# Nanobody design against an iron-containing alcohol dehydrogenase

The target is an iron-containing alcohol dehydrogenase from *Desulfosarcina cetonica*, possibly a single domain of it.

Target sequence: MAFSNASLGLDHALAHSLGGKLDVAHGLIHPVLLPSVMRFNLPSCVEKMANIGEIIIGRRLSGAEATAREGIARLEAFFADFNISTRLRDIVSDCDVLPKICEMALHDTCLVTNPREADVDAMLDICKACW

Starting nanobody, numbered sequentially along the chain: QVQLQESGGGLEQPGGSLRLSCATSGVGFSPNDMGWYRQAPGKQRELVATFFSDGRTNYADFVEGRFTISRDNAKNTVYLQMNGLRPEDTAVYYCHAAFELALFGMRFDYWGQGTQVTVSS

Predicted structure:
């Protein structure tokens, strides 16, 4: 893999909980969550995110944060170009299940490897950001 | 928006030839794998041939050396040269392209609309 699962532990924890609760394939969930989780983690791993951004966009910008953020934006453009939905509302019909999903994700073993600590409120904010 | 555009289908006699082509457009990324599948009425879609990103090719057993897949990487276009056509080759032929975001372990598969190949006696 180009980067370890530890960089995206939160993405995996949320995706695992959504897939388990809603019986939805993980491949449909990751494009929705990934940009928002990357933005959430960015302050805790700027240089790693800049390396990832450079791979995505093919160059370094003037700063590590700028490179990382442009990489995330490029990834979103990739999903749009490929007609891949990036809205959580497209896979969750009832937003009232989200607190339970986030509570399940809090106990997912993948979460402990995420570079930034996330509680249920942070997870709900991430869900709101990609709703 | 990614699009796969097939062409080259039509009506042919047994023993005849057709050349299918499929171009990928609407994206700034090249496909990793490209290939052809077919579906006859009442049957499941089945693999015909694949051109892998490393240049290897794979053919279904029923091809029996009659079809050749090739790829023009500069044009992101895959071809299927179909020789020795038989009535059982009658089907809708679908172009397939796979795009990978290896950095994230993601793979996306896209299909064309299909082109009809009909082989009548």

All structures and outcomes here are computed by a prediction model, and no binding has been measured.

## Design 1: G26L, L101D, F108N

The first reference is the starting nanobody, which has no reliable placement on the target and so no contacts to assign. G26L adds a side chain in CDR1, while L101D and F108N make two hydrophobic CDR3 positions polar. The combination is predicted to be deleterious. Placement remains uncertain, leaving no structural explanation.

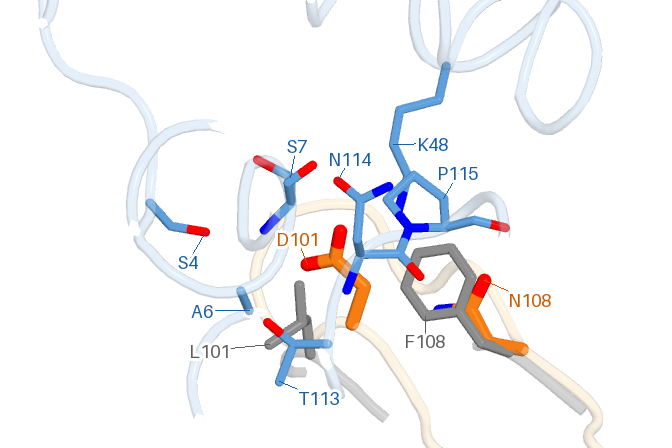
Binder F108N and L101D near target S4, K48 and N114, with the old binder overlaid on the new pose, old side chains gray, new ones orange and target residues blue. Each close-up shows one of several predicted models, with close polar atoms joined by dashes; the text follows the consensus of the predictions, so the two can differ.

## Design 2: V27P

Binder V27, in CDR1, has no defined partner yet, and proline restricts its backbone. The substitution is predicted to be neutral. The nanobody still finds no convincing position, and we keep the starting sequence.

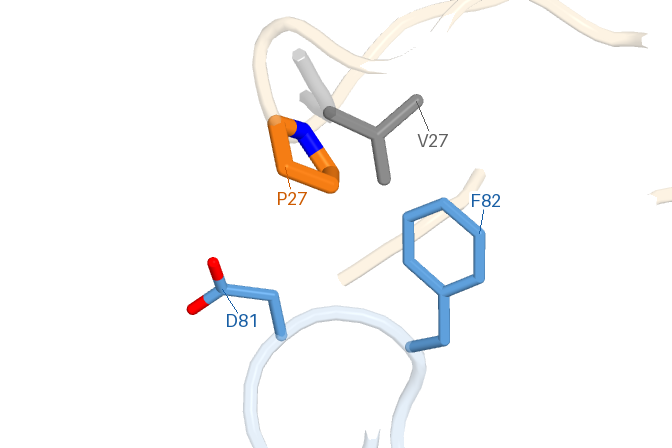
Binder V27P with target D81 and F82.

## Design 3: G28V, F99W, F108Y

Again working without known contacts, this design replaces a CDR1 glycine with valine and enlarges two CDR3 aromatics. Together the substitutions are predicted to stabilize the complex, and all three enter the new reference.

A defined interface now appears. The binder's V28 forms a backbone hydrogen bond to target D81, W99 lies against target F78 and F82, and Y108 meets target F78 and I84. Covering this hydrophobic patch plausibly anchors the nanobody, though we cannot apportion the credit.

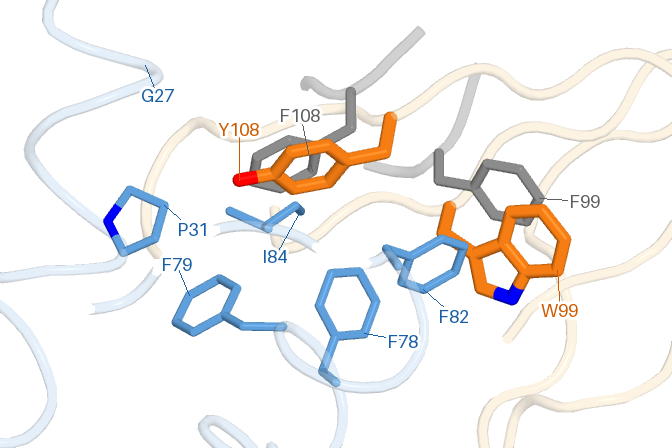
Binder F108Y and F99W with target F78, F79, F82 and I84.

## Design 4: W99F, L101N, Y108F

All three CDR3 residues contact target F78, with W99 also reaching target F82, L101 target F79, and Y108 target I84. Restoring both phenylalanines and introducing asparagine is predicted to be strongly deleterious. The binding mode is no longer defined. A smaller ring at 99 and a polar amide at 101 could each leave the patch poorly covered.

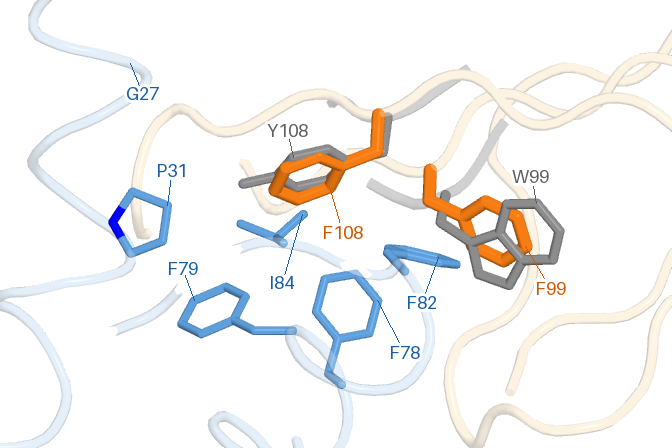
Binder Y108F and W99F with target F78, F79, F82 and I84.

## Design 5: Y108K

Lysine replaces the CDR3 tyrosine that rests on target F78 and I84. The predicted effect is neutral, so the tyrosine stays.

The binder's K108 touches target F82 and I84, presumably using its aliphatic stem in place of the ring. Elsewhere, binder V2 loses its backbone hydrogen bond with target D81, and binder F104 loses target L8 and M38. Position 108 apparently need not be aromatic.

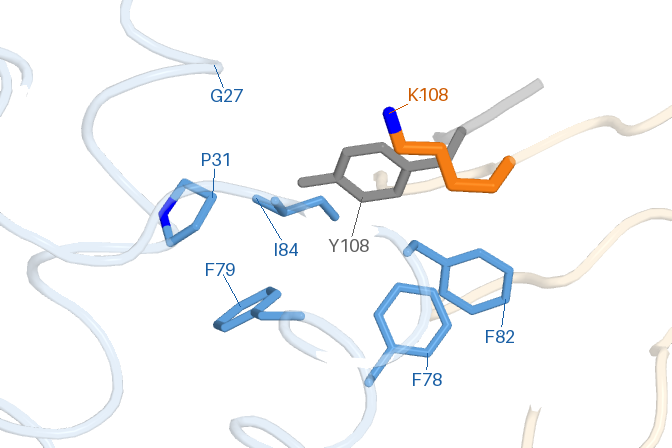
Binder Y108K with target F78, F82 and I84.

## Design 6: F104I

In CDR3, F104 sits among target L8, L34, M38, I56 and L75. Isoleucine, also hydrophobic but shorter and branched, is predicted to destabilize the complex. No dependable pose remains. These target side chains form a nonpolar pocket that probably needs the reach and volume of the phenyl ring.

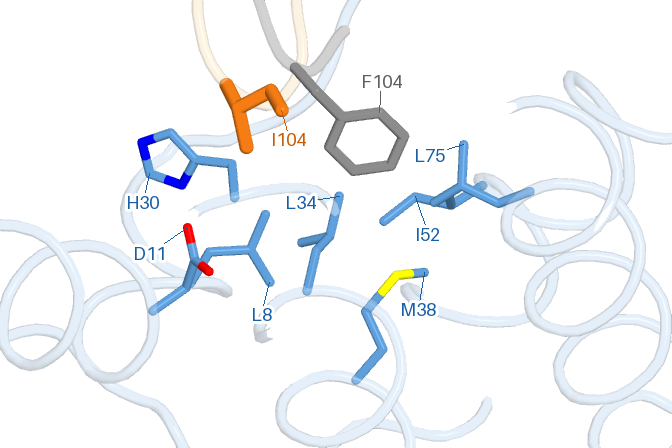
Binder F104I with target L8, L34, M38 and L75.

## Design 7: L103S

The neighboring binder residue, L103, leans on target I52. With serine here, the prediction is a large destabilization, and the nanobody's placement becomes unreliable. A small hydroxyl side chain is likely a poor cover for isoleucine, and a change in loop shape may add to the cost.

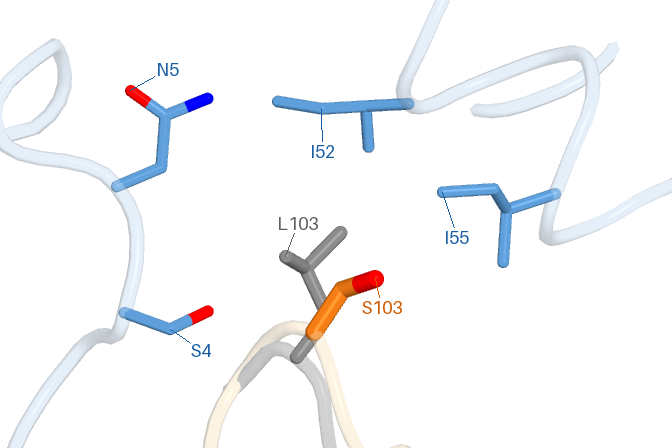
Binder L103S with target I52 and I55.

## Design 8: L101R

Binder L101 nestles against target F78 and F79. Arginine on its own is predicted to be highly deleterious, leaving no well-defined complex. The likely problem is burying a long, charged side chain on a nonpolar surface. This supports the suspicion that L101N contributed to the loss in design 4.

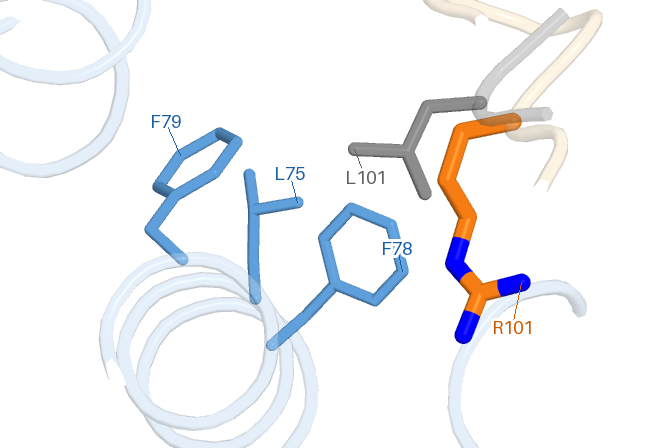
Binder L101R with target L75, F78 and F79.

## Design 9: V27I, F29Y, L101M

In CDR1, V27 contacts target D81 and F82, and F29 contacts target I56 and F78. The third position, L101, lies on target F78 and F79. These three conservative substitutions are jointly predicted to be deleterious, and the pose becomes uncertain. Both CDR1 side chains grow, so crowding is possible, but the contacts do not identify a cause.

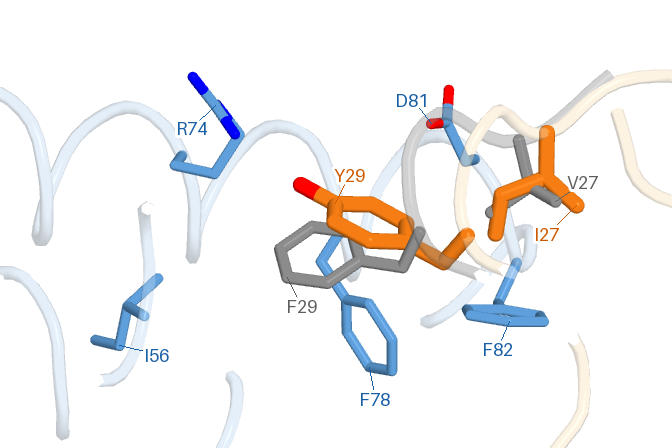
Binder F29Y and V27I with target I56, F78, D81 and F82.

## Design 10: Y108F

This substitution removes only the hydroxyl from the ring that contacts target F78 and I84. It is predicted to be neutral and is not carried forward.

The binder's F108 keeps both partners and also touches target F79, so the hydroxyl looks dispensable. This design differs from the start only by G28V and F99W, which means that pair is enough to give a defined interface.

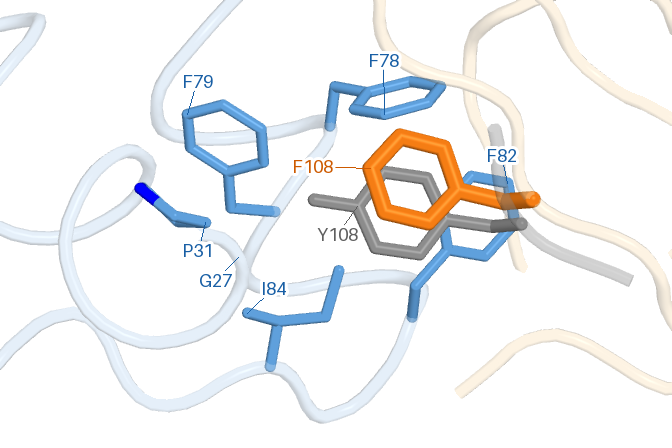
Binder Y108F with target F78, F79 and I84.

## Design 11: Y108W

Now the same tyrosine, beside target F78 and I84, becomes tryptophan. The model predicts a severe destabilization and cannot place the nanobody with confidence. Since phenylalanine and flexible lysine are both tolerated, the broad, rigid indole probably exceeds the available space.

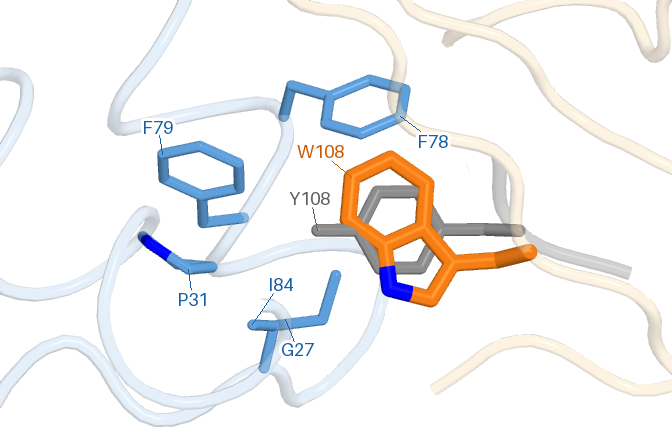
Binder Y108W with target F78, F79 and I84.

## Design 12: L101M, Y108K, Y110R

In the reference, L101 contacts target F78 and F79, and Y108 contacts target F78 and I84. Y110, at the end of CDR3, rests on target F82 and hydrogen bonds to its backbone. The combination is predicted to be neutral overall, and the reference is unchanged.

The binder's M101 reaches target I56, L75 and F78, K108 lies along target F78, F82 and I84, and R110 retains the F82 contact without the hydrogen bond. Binder L103 gains target F3 and binder M106 gains target F78, while W99 loses F78 and the V2 bond to target D81 disappears. Gains and losses may balance. Methionine can evidently serve at 101, at least in this setting.

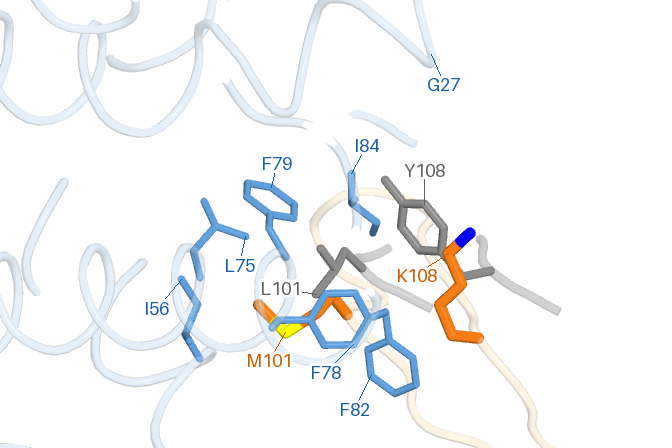
Binder Y108K and L101M with target I56, L75, F78, F82 and I84.

## Design 13: F29L, M106A, Y110L

Three binder side chains shrink: F29, which touches target I56 and F78; M106, which touches target P31 and F79; and Y110, which packs and hydrogen bonds at target F82. The result is a predicted destabilization, with no trustworthy pose. Alanine removes most of the nonpolar reach at 106, which could be costly, but its effect is not separated from the others.

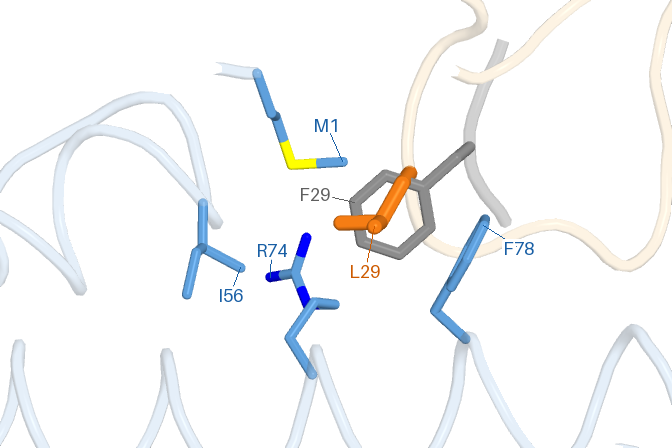
Binder F29L with target I56, R74 and F78.

## Design 14: W99F, M106R, Y108F

These CDR3 positions share one region of the target, with W99 on F78 and F82, M106 on P31 and F79, and Y108 on F78 and I84. Together the substitutions are predicted to be strongly deleterious, and the interface loses definition. Y108F is neutral alone, so suspicion falls on the smaller ring at 99, the charge at 106, or both.

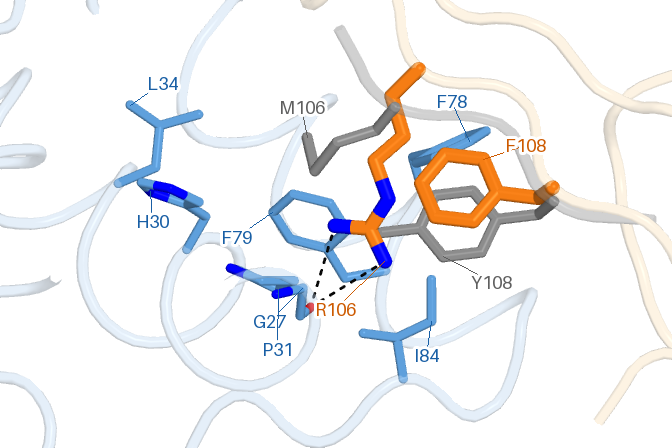
Binder Y108F and M106R with target P31, L34, F78, F79 and I84.

## Design 15: G26F, V27Q, W99L

Binder G26 only grazes target D81, V27 contacts target D81 and F82, and W99 spans target F78 and F82. A large destabilization is predicted for this set, again without a reliable placement. Every design that removes W99 has fared badly, consistent with a need for its broad ring, though each also carries other substitutions.

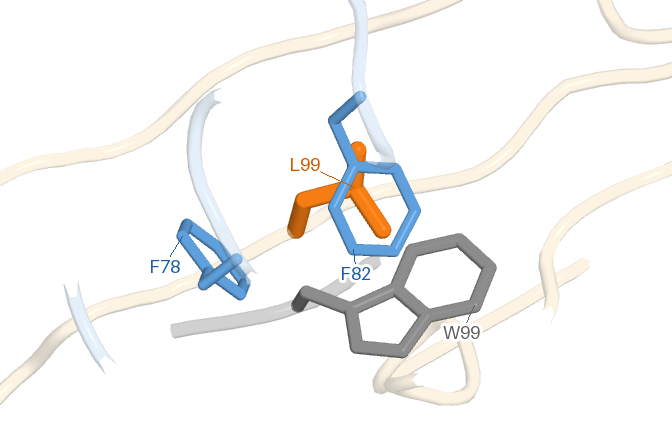
Binder W99L with target F78 and F82.

## Design 16: F29L

Here leucine alone replaces the CDR1 phenylalanine that touches target I56 and F78. The substitution is predicted to be strongly beneficial, and this design becomes the reference.

The binder's L29 contacts target R74 and F78, and its neighbor V28 gains target R74, A77 and F78. The smaller side chain probably lets CDR1 settle closer to this helix. Binder Y110 loses its hydrogen bond to target F82, apparently an affordable loss. The outcome of design 13 therefore points to M106A, Y110L or their combination with F29L.

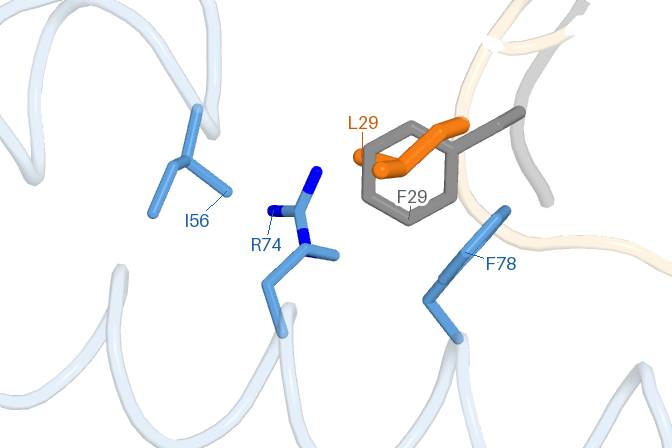
Binder F29L with target I56, R74 and F78.

## Design 17: G26D, V28I, G105F

Binder G26 brushes target D81, and G105, in CDR3, brushes target F3. V28 lies on target R74, A77 and F78, with a backbone hydrogen bond to D81. The three substitutions are predicted to destabilize the complex greatly.

The binder's I28 preserves those interactions and adds packing on target D81, but D26 has no consistent partner and F105 only skims target S4. Binder V27 loses target F78 and F82, and binder M106 loses target L34. Replacing the glycines may distort the loops, and D26 may be repelled by target D81, but neither explanation is tested separately.

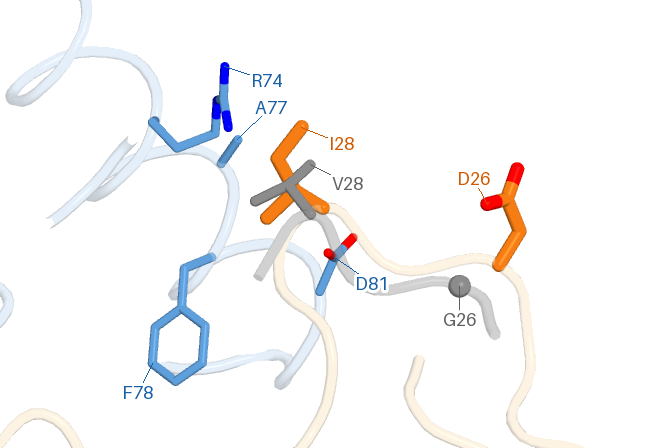
Binder V28I and G26D with target R74, A77, F78 and D81.

## Design 18: Y110Q

Binder Y110 now rests on target F82 without a hydrogen bond. Glutamine is predicted to be beneficial and is carried forward. Q110 makes only marginal contact with F82, and binder V27 also loses that residue, so the contacts do not explain the gain. A polar side chain may simply suit the rim of the interface.

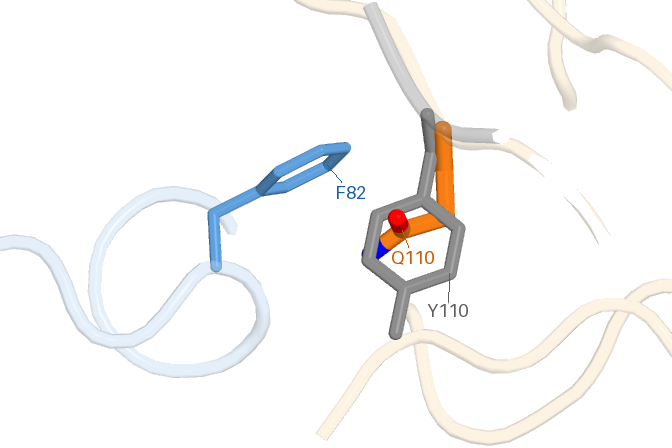
Binder Y110Q with target F82.

## What this target wants from a binder

Design 18 is the best overall, carrying G28V, F29L, F99W, F108Y and Y110Q. It is predicted to be far better than the start, with moderate confidence in the modelled interface.

Final nanobody: QVQLQESGGGLEQPGGSLRLSCATSGVVLSPNDMGWYRQAPGKQRELVATFFSDGRTNYADFVEGRFTISRDNAKNTVYLQMNGLRPEDTAVYYCHAAWELALFGMRYDQWGQGTQVTVSS

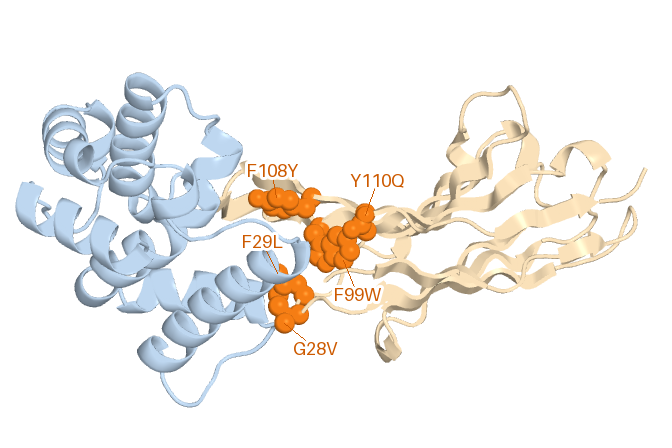
The final complex, with the target pale blue, the binder pale orange and side chains that differ from the start as orange spheres.

The predictions favor hydrophobic coverage of target F78, F79 and F82 by CDR3. That means tryptophan at binder position 99, leucine or possibly methionine at 101, and tyrosine or phenylalanine at 108, where lysine is also tolerated. Further along the loop, they favor F104 in the pocket formed by target L8, L34, M38, I56 and L75, and L103 against target I52 and I55. Binder M106 covers target L34 and F79, though its importance is never tested alone.

In CDR1, the preference is for compact aliphatic residues, with V27, V28 and L29 lying along the target helix that carries R74, F78 and D81. Hydrogen bonds secure the edge, from the binder's V2 and V28 to target D81 and from its Q1 to target N83. Binder position 110 does better with glutamine than with tyrosine.

The clearest predicted penalties come from arginine at binder position 101, serine at 103, isoleucine at 104 and tryptophan at 108. Shrinking W99 and replacing the binder's glycines at 26 and 105 also look unfavorable, although that evidence comes only from combined substitutions.